# Side-chain changes in a nanobody against a bacterial cupin

The site on this bacterial cupin type-2 domain-containing protein poses a mixed chemical problem: aromatic and aliphatic side chains lie among charged ones, many on loops. A nanobody must cover the nonpolar surface while accommodating its polar neighbors. All structures, gains, losses and ties described here are computed, not measured.

Target sequence: MEIRRADSRPSSKGPDEYFTGSVRIDPLIEAPDPARVRASSVTFEPGARTAWHTHPLGQTLIVTAGRGWVQEWGGPKKEIGPGDVVWIPPGVKHWHGATSTTQMTHIAIQEAFEGKAVEWLEKVSDEEYDA

Starting nanobody: QVQLQESGGGLVQAGGSLRLSCAASGRTYSLGTMGWFRQAPGKEREFVATVIKIWGVPVYADFVKGRFTLSRDNAKNMVYLQMNSLKPEDTAVYYCGAARGILSKNDIEKINYWGQGTQVTVSS

Backbone model:
Amino acid sequence: MEIRRADSRPSSKGPDEYFTGSVRIDPLIEAPDPARVRASSVTFEPGARTAWHTHPLGQTLIVTAGRGWVQEWGGPKKEIGPGDVVWIPPGVKHWHGATSTTQMTHIAIQEAFEGKAVEWLEKVSDEEYDA
Amino acid sequence: QVQLQESGGGLVQAGGSLRLSCAASGRTYSLGTMGWFRQAPGKEREFVATVIKIWGVPVYADFVKGRFTLSRDNAKNMVYLQMNSLKPEDTAVYYCGAARGILSKNDIEKINYWGQGTQVTVSS
């Protein structure tokens, strides 16, 4: 059994390749084989968001603070808030981030398939974010 | 706290292949980014390929042009670089590098741990 204390985990800026705006990523777990789980706590500043992306085995988001958006490709933007749980099925193109006026924090949980937990796609433009 | 050891370098003819290995030991669960870098004589160390461990998707330098493939074996704490279609300009010392944080491809100065390097020499 291993306890990863809150003050001992690294915190990183979300790479500009995959995020727009200011994003902080706090890794929670990368489970060793044969487990496949990857989890992080992600904090988006107002207006910040992921690129469009998919997950080979899906993704669960658990909102812990603030208010944000989630959107599937071709669907409406939907607001999410504390305590909401979002299930995104495998292969579904989507993005998520904070609203324009509030910070948002969520836990992101996904599984690696053949070592890969995500497929990053194009950035979400300001026009798409604002629509 | 983390040690990195490269192997697999050597002399190869142009058009040939090599597979580099990097064994990581110590507190490897603390690492967020791992990858390969190289330094040719008289030049600065440059990014070749990296992977952010929570996502597992490799990123490559433009000069790679599909010739190199980064892969991992998490059970053995190994990172590999399969190098195909080697050219004389690929001649360099290749370093395994790792960081505790999540790094963009251009953040070489934020690498926390380096291996000692392995020489790759590509003859014409």

Numbering is sequential along each chain, without an antibody scheme. Initially, the binder's Trp55 in CDR2 rests against target Pro15, Tyr18, Phe19, Ile25, Val118 and Trp120, while its Lys53 and Arg72 form salt bridges with target Glu30. Each mutant is made from and compared with the baseline, the best design up to that point.

## 1. Gly56Thr + Ser104Tyr

Introducing Gly56Thr + Ser104Tyr sharply decreases predicted affinity. Originally, Gly56 in CDR2 grazes target Gly115 and Lys116, and Ser104 in CDR3 hydrogen-bonds to target Glu17. The mutant cannot be placed reliably on the target, so crowding by either larger side chain is only a guess.

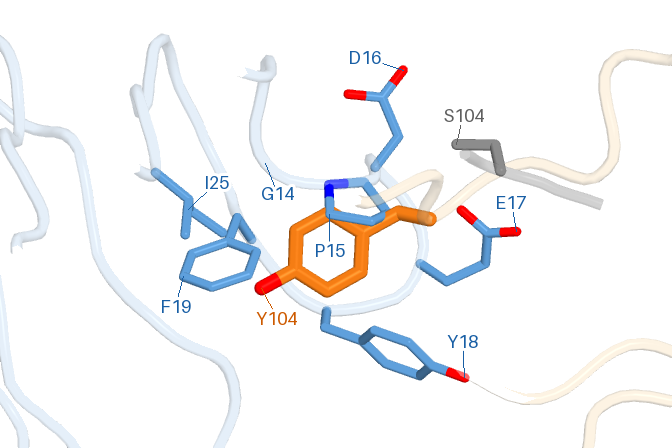
Ser104Tyr overlaid on the earlier pose near target Pro15, Glu17 and Tyr18, with the old side chain gray, the new one orange and target residues blue. Here and below, any dashes link polar atoms that lie close in one sampled model; a bond that most other predictions lack is treated as absent in the text.

## 2. Gly101Asp + Ser104Gly

The Gly101Asp + Ser104Gly mutant looks like a predicted improvement and becomes the baseline. In CDR3, Asp101 brushes target Ser11 as well as Ser12, while Gly104 gives up the hydrogen bond to target Glu17. These contacts do not explain the gain, although glycine may let the loop settle more comfortably.

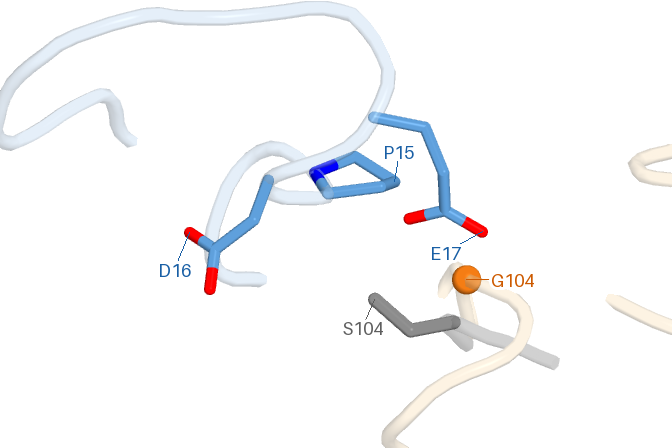
Ser104Gly beside target Pro15, Asp16 and Glu17.

## 3. Val57Thr + Pro58Thr

In this model, Val57Thr + Pro58Thr appears to improve binding, and both CDR2 changes are kept. Val57 lies against target Lys116 and Val118, whereas Thr57 meets target Tyr18 and Trp120, hydrogen-bonding to the latter. Thr58 turns a faint contact with target Lys116 into a hydrogen bond. The binder's Ile54 gains target Glu30 and Arg38, although its Trp55 loses Tyr18. Small hydroxyl-bearing side chains seem to suit this partly polar rim.

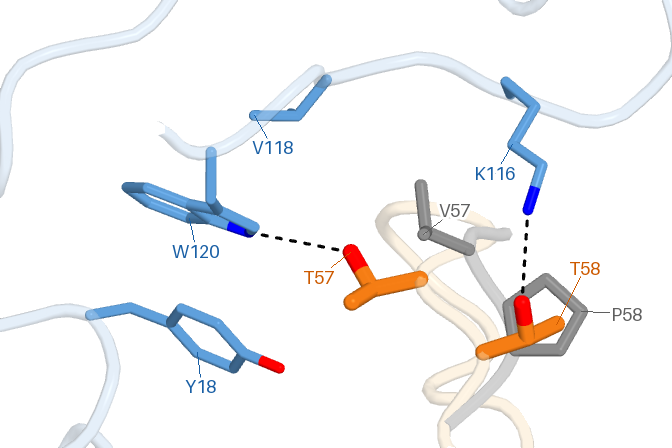
Val57Thr + Pro58Thr with target Tyr18, Lys116, Val118 and Trp120.

## 4. Tyr29Phe + Ser30Arg

For Tyr29Phe + Ser30Arg, computed binding is about level with the baseline, so neither change is adopted. In CDR1, Phe29 lies against target Arg4 as tyrosine does, suggesting that the hydroxyl is dispensable. Ser30 only skims target Pro10, while Arg30 hydrogen-bonds to the backbone of target Ser8, without net benefit for the pair.

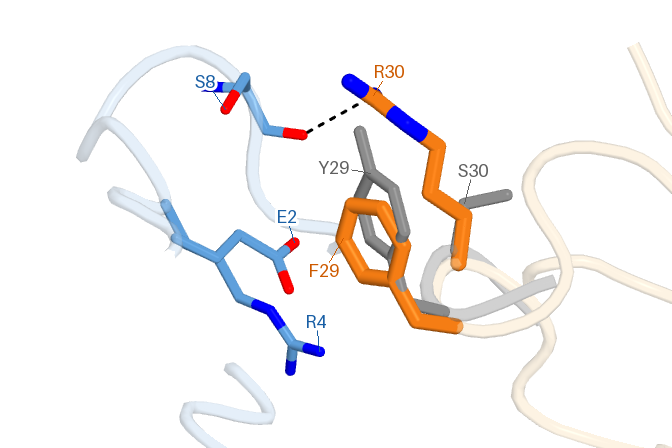
Tyr29Phe + Ser30Arg near target Glu2, Arg4 and Ser8.

## 5. Gly56Ala + Gly104Thr

Introducing Gly56Ala + Gly104Thr decreases predicted affinity. Ala56 still touches target Lys116 but lacks the backbone hydrogen bond that Gly56 makes in this baseline. Thr104 contacts target Pro15, Glu17 and Tyr18 and hydrogen-bonds to Glu17, yet the binder's Lys105 loses its backbone bond to that glutamate. The added side-chain contacts may not repay the lost backbone bonds.

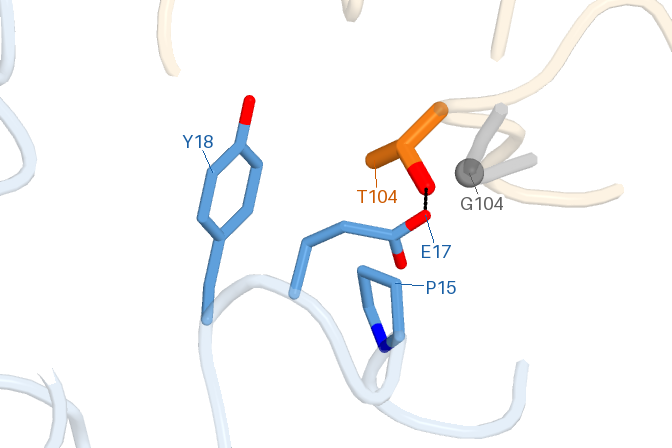
Gly104Thr beside target Pro15, Glu17 and Tyr18.

## 6. Ile52Tyr + Trp55Ser

The Ile52Tyr + Trp55Ser mutant looks like a large step backward in predicted binding, and no dependable bound structure emerges. Ile52 has only marginal contact with target Tyr18, whereas Trp55 covers five nonpolar target residues. Serine cannot replace that indole surface, which is the likely cause, though the bulkier Tyr52 may contribute.

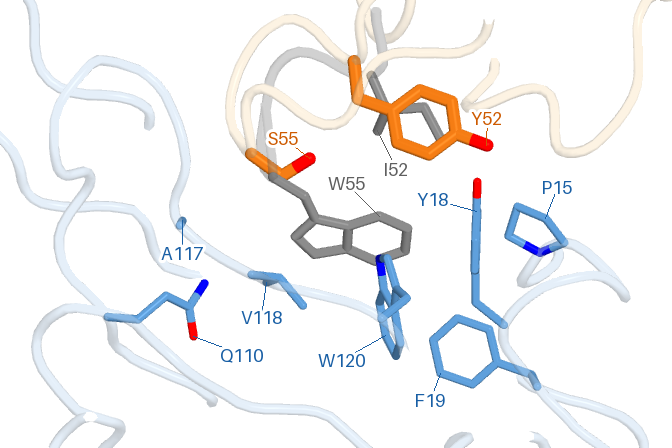
Ile52Tyr + Trp55Ser overlaid on the earlier pose, near target Pro15, Tyr18, Phe19, Val118 and Trp120.

## 7. Ile54Glu + Thr57Asp

In this model, Ile54Glu + Thr57Asp appears to leave the binder much worse at binding. Glu54 trades isoleucine's contact with target Glu30 and Arg38 for hydrogen bonds to Arg38 and Ser40. Asp57 hydrogen-bonds to target Tyr18 but loses Trp120. Stripping water from two carboxylates probably costs more than these bonds return.

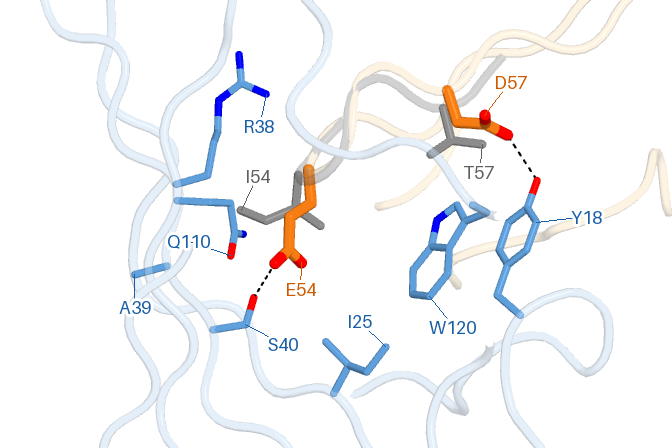
Ile54Glu + Thr57Asp among target Tyr18, Arg38, Ser40 and Trp120.

## 8. Ile52Tyr + Gly104Asp

For Ile52Tyr + Gly104Asp, the computed result is a large loss. Tyr52 extends to target Pro15 and Tyr18, but Asp104 brings negative charge close to target Asp16, and the backbone bond from binder Lys105 to target Glu17 disappears. Repulsion is plausible, although Tyr52, now present in two poor mutants, may share the blame.

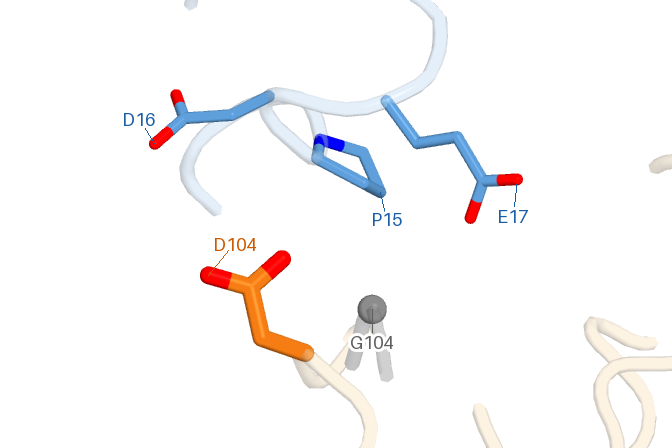
Gly104Asp beside target Pro15, Asp16 and Glu17.

## 9. Lys53Arg + Gly56Thr

Introducing Lys53Arg + Gly56Thr lowers expected affinity. Arg53 preserves the salt bridge with target Glu30 and adds a backbone hydrogen bond to target Arg38. Thr56 bonds to target Arg38 and Gly115 but, like alanine, forfeits the backbone bond to Lys116. This turn may need a conformation that glycine adopts most easily.

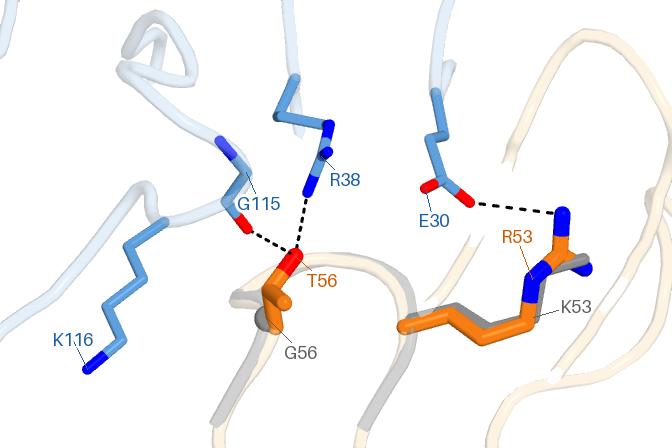
Lys53Arg + Gly56Thr with target Glu30, Arg38, Gly115 and Lys116.

## 10. Val59Asp + Gly104Lys

The Val59Asp + Gly104Lys mutant looks like a step backward in the prediction. Position 59 stays at the fringe of target Tyr18. Lys104 forms a salt bridge with target Asp16, but binder Lys105 again loses its backbone bond to target Glu17. Since mutants with either charge at 104 fall short, size or backbone shape may matter more than charge.

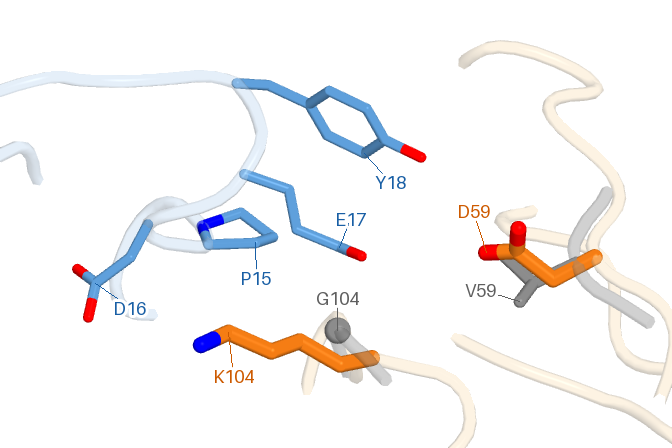
Val59Asp + Gly104Lys near target Pro15, Asp16, Glu17 and Tyr18.

## 11. Ser30Arg + Asn106Gly

In this model, Ser30Arg + Asn106Gly appears to strengthen binding, and both changes enter the baseline. Arg30, like serine, only grazes target Pro10, and Gly106 drops asparagine's light contact with target Glu17. Binder Lys105 now rests against Glu17 instead of bonding through its backbone, so that bond is not essential. The contacts leave the gain unexplained, though a more flexible CDR3 could help.

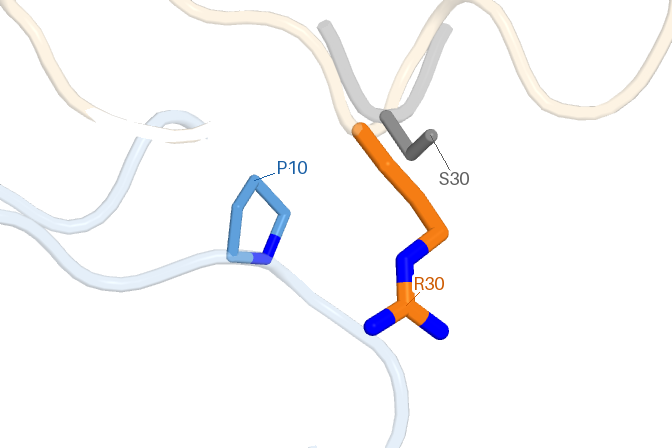
Ser30Arg near target Pro10.

## 12. Ile52Val + Ile102Phe

For Ile52Val + Ile102Phe, predicted binding falls below the baseline. Val52 no longer reaches target Tyr18. In CDR3, Phe102 keeps isoleucine's contacts with target Ser12, Pro15 and Ile25 and adds Pro27, but loses the backbone hydrogen bond to Ser12. The ring may displace the loop.

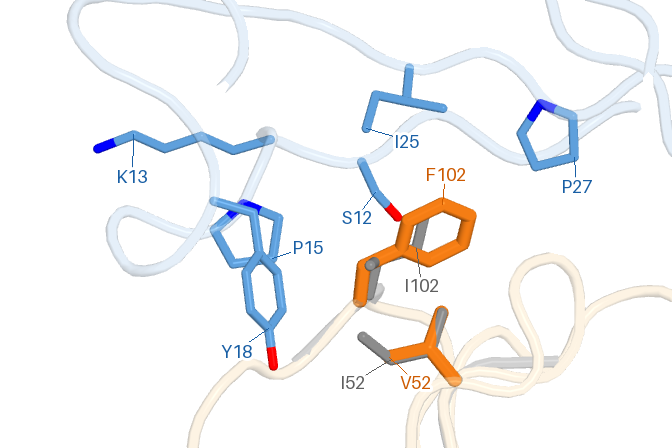
Ile52Val + Ile102Phe with target Ser12, Pro15, Tyr18, Ile25 and Pro27.

## 13. Tyr29Arg + Gly104Ser

Introducing Tyr29Arg + Gly104Ser decreases computed affinity. Arg29 gains a salt bridge with target Glu2 but sets a positive charge against target Arg4, where the ring lay. Ser104 restores its original hydrogen bond to target Glu17, while binder Lys105 loses its close contact there. As with threonine, that bond may not compensate for giving up glycine.

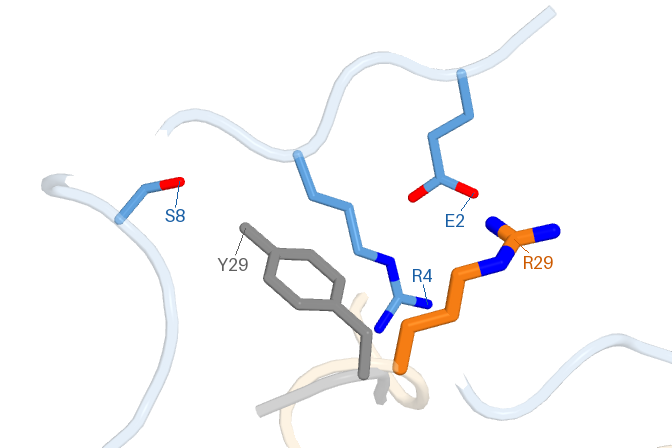
Tyr29Arg near target Glu2, Arg4 and Ser8.

## 14. Thr57Ile + Ile102Phe

The Thr57Ile + Ile102Phe mutant looks like a major predicted setback. Ile57 touches target Lys116, Val118 and Trp120 but has no hydroxyl to bond with Trp120, and binder Gly56 loses its bond to Lys116. Phe102 again reaches target Pro27 and lacks the Ser12 bond. The greater loss than in mutant 12 suggests a cost at position 57.

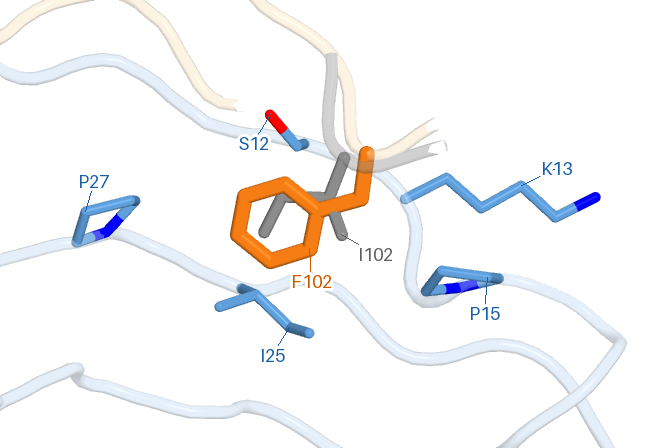
Ile102Phe among target Ser12, Pro15, Ile25 and Pro27.

## 15. Tyr29Asp + Ile102Thr

In this model, Tyr29Asp + Ile102Thr appears to weaken binding greatly. Asp29 abandons target Arg4 and sits near the like-charged Glu2. Thr102 adds a second hydrogen bond to target Ser12 but loses Ile25. Both changes exchange nonpolar surface for polar groups, which probably underlies the loss.

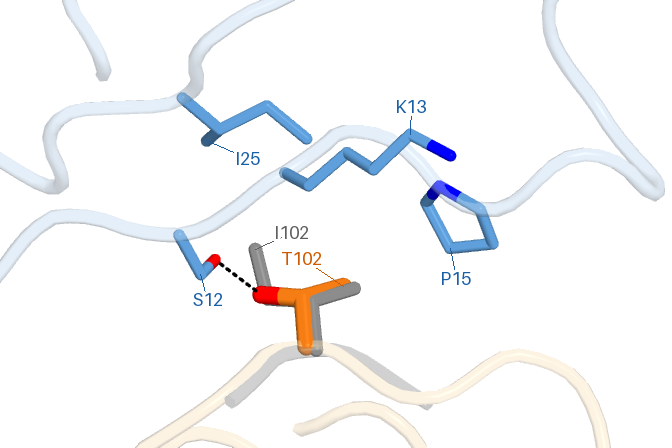
Ile102Thr with target Ser12, Pro15 and Ile25.

## 16. Thr57Phe + Ile102Leu

For Thr57Phe + Ile102Leu, predicted binding drops far below the baseline. Phe57 still meets target Tyr18 and Trp120, but the hydrogen bond to Trp120 vanishes, as does that from binder Gly56 to target Lys116. Leu102 retains the backbone bond to target Ser12 and contact with Pro15 and Ile25, making position 57 the likelier culprit.

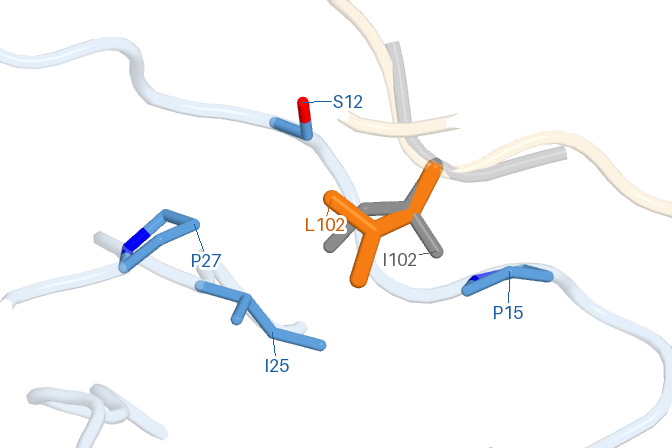
Ile102Leu with target Ser12, Pro15, Ile25 and Pro27.

## The resulting design

The best design is mutant 11, carrying Ser30Arg + Val57Thr + Pro58Thr + Gly101Asp + Ser104Gly + Asn106Gly. Its interface is modelled with confidence, and its predicted binding far exceeds that of the start.

Final sequence: QVQLQESGGGLVQAGGSLRLSCAASGRTYRLGTMGWFRQAPGKEREFVATVIKIWGTTVYADFVKGRFTLSRDNAKNMVYLQMNSLKPEDTAVYYCGAARDILGKGDIEKINYWGQGTQVTVSS

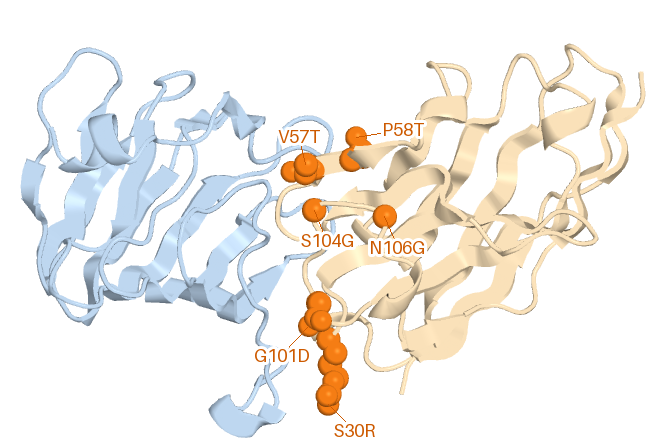
The final complex, with the target pale blue, the binder pale orange and side chains differing from the start as orange spheres.

## What the target asks of a binder

Because changes come in pairs, single-position preferences remain inferences. The predictions favor a large aromatic, Trp55, over the target's nonpolar patch, followed by Gly56 for a backbone bond to target Lys116 and Thr57 for a hydrogen bond to target Trp120. They favor Ile102 against target Ser12, Pro15 and Ile25, and an aromatic ring at binder position 29 against target Arg4. Binder Lys53 and Arg72 supply positive charge to target Glu30, while glycine at 104 suits the approach to the target's acidic loop.

The predictions disfavor side chains at 56 or 104, charge at 29, tyrosine at 52, carboxylates at 54 and 57 together, and larger hydrophobic residues at 57. Extra hydrogen bonds or salt bridges repeatedly fail to improve predicted binding when existing contacts are given up to make them.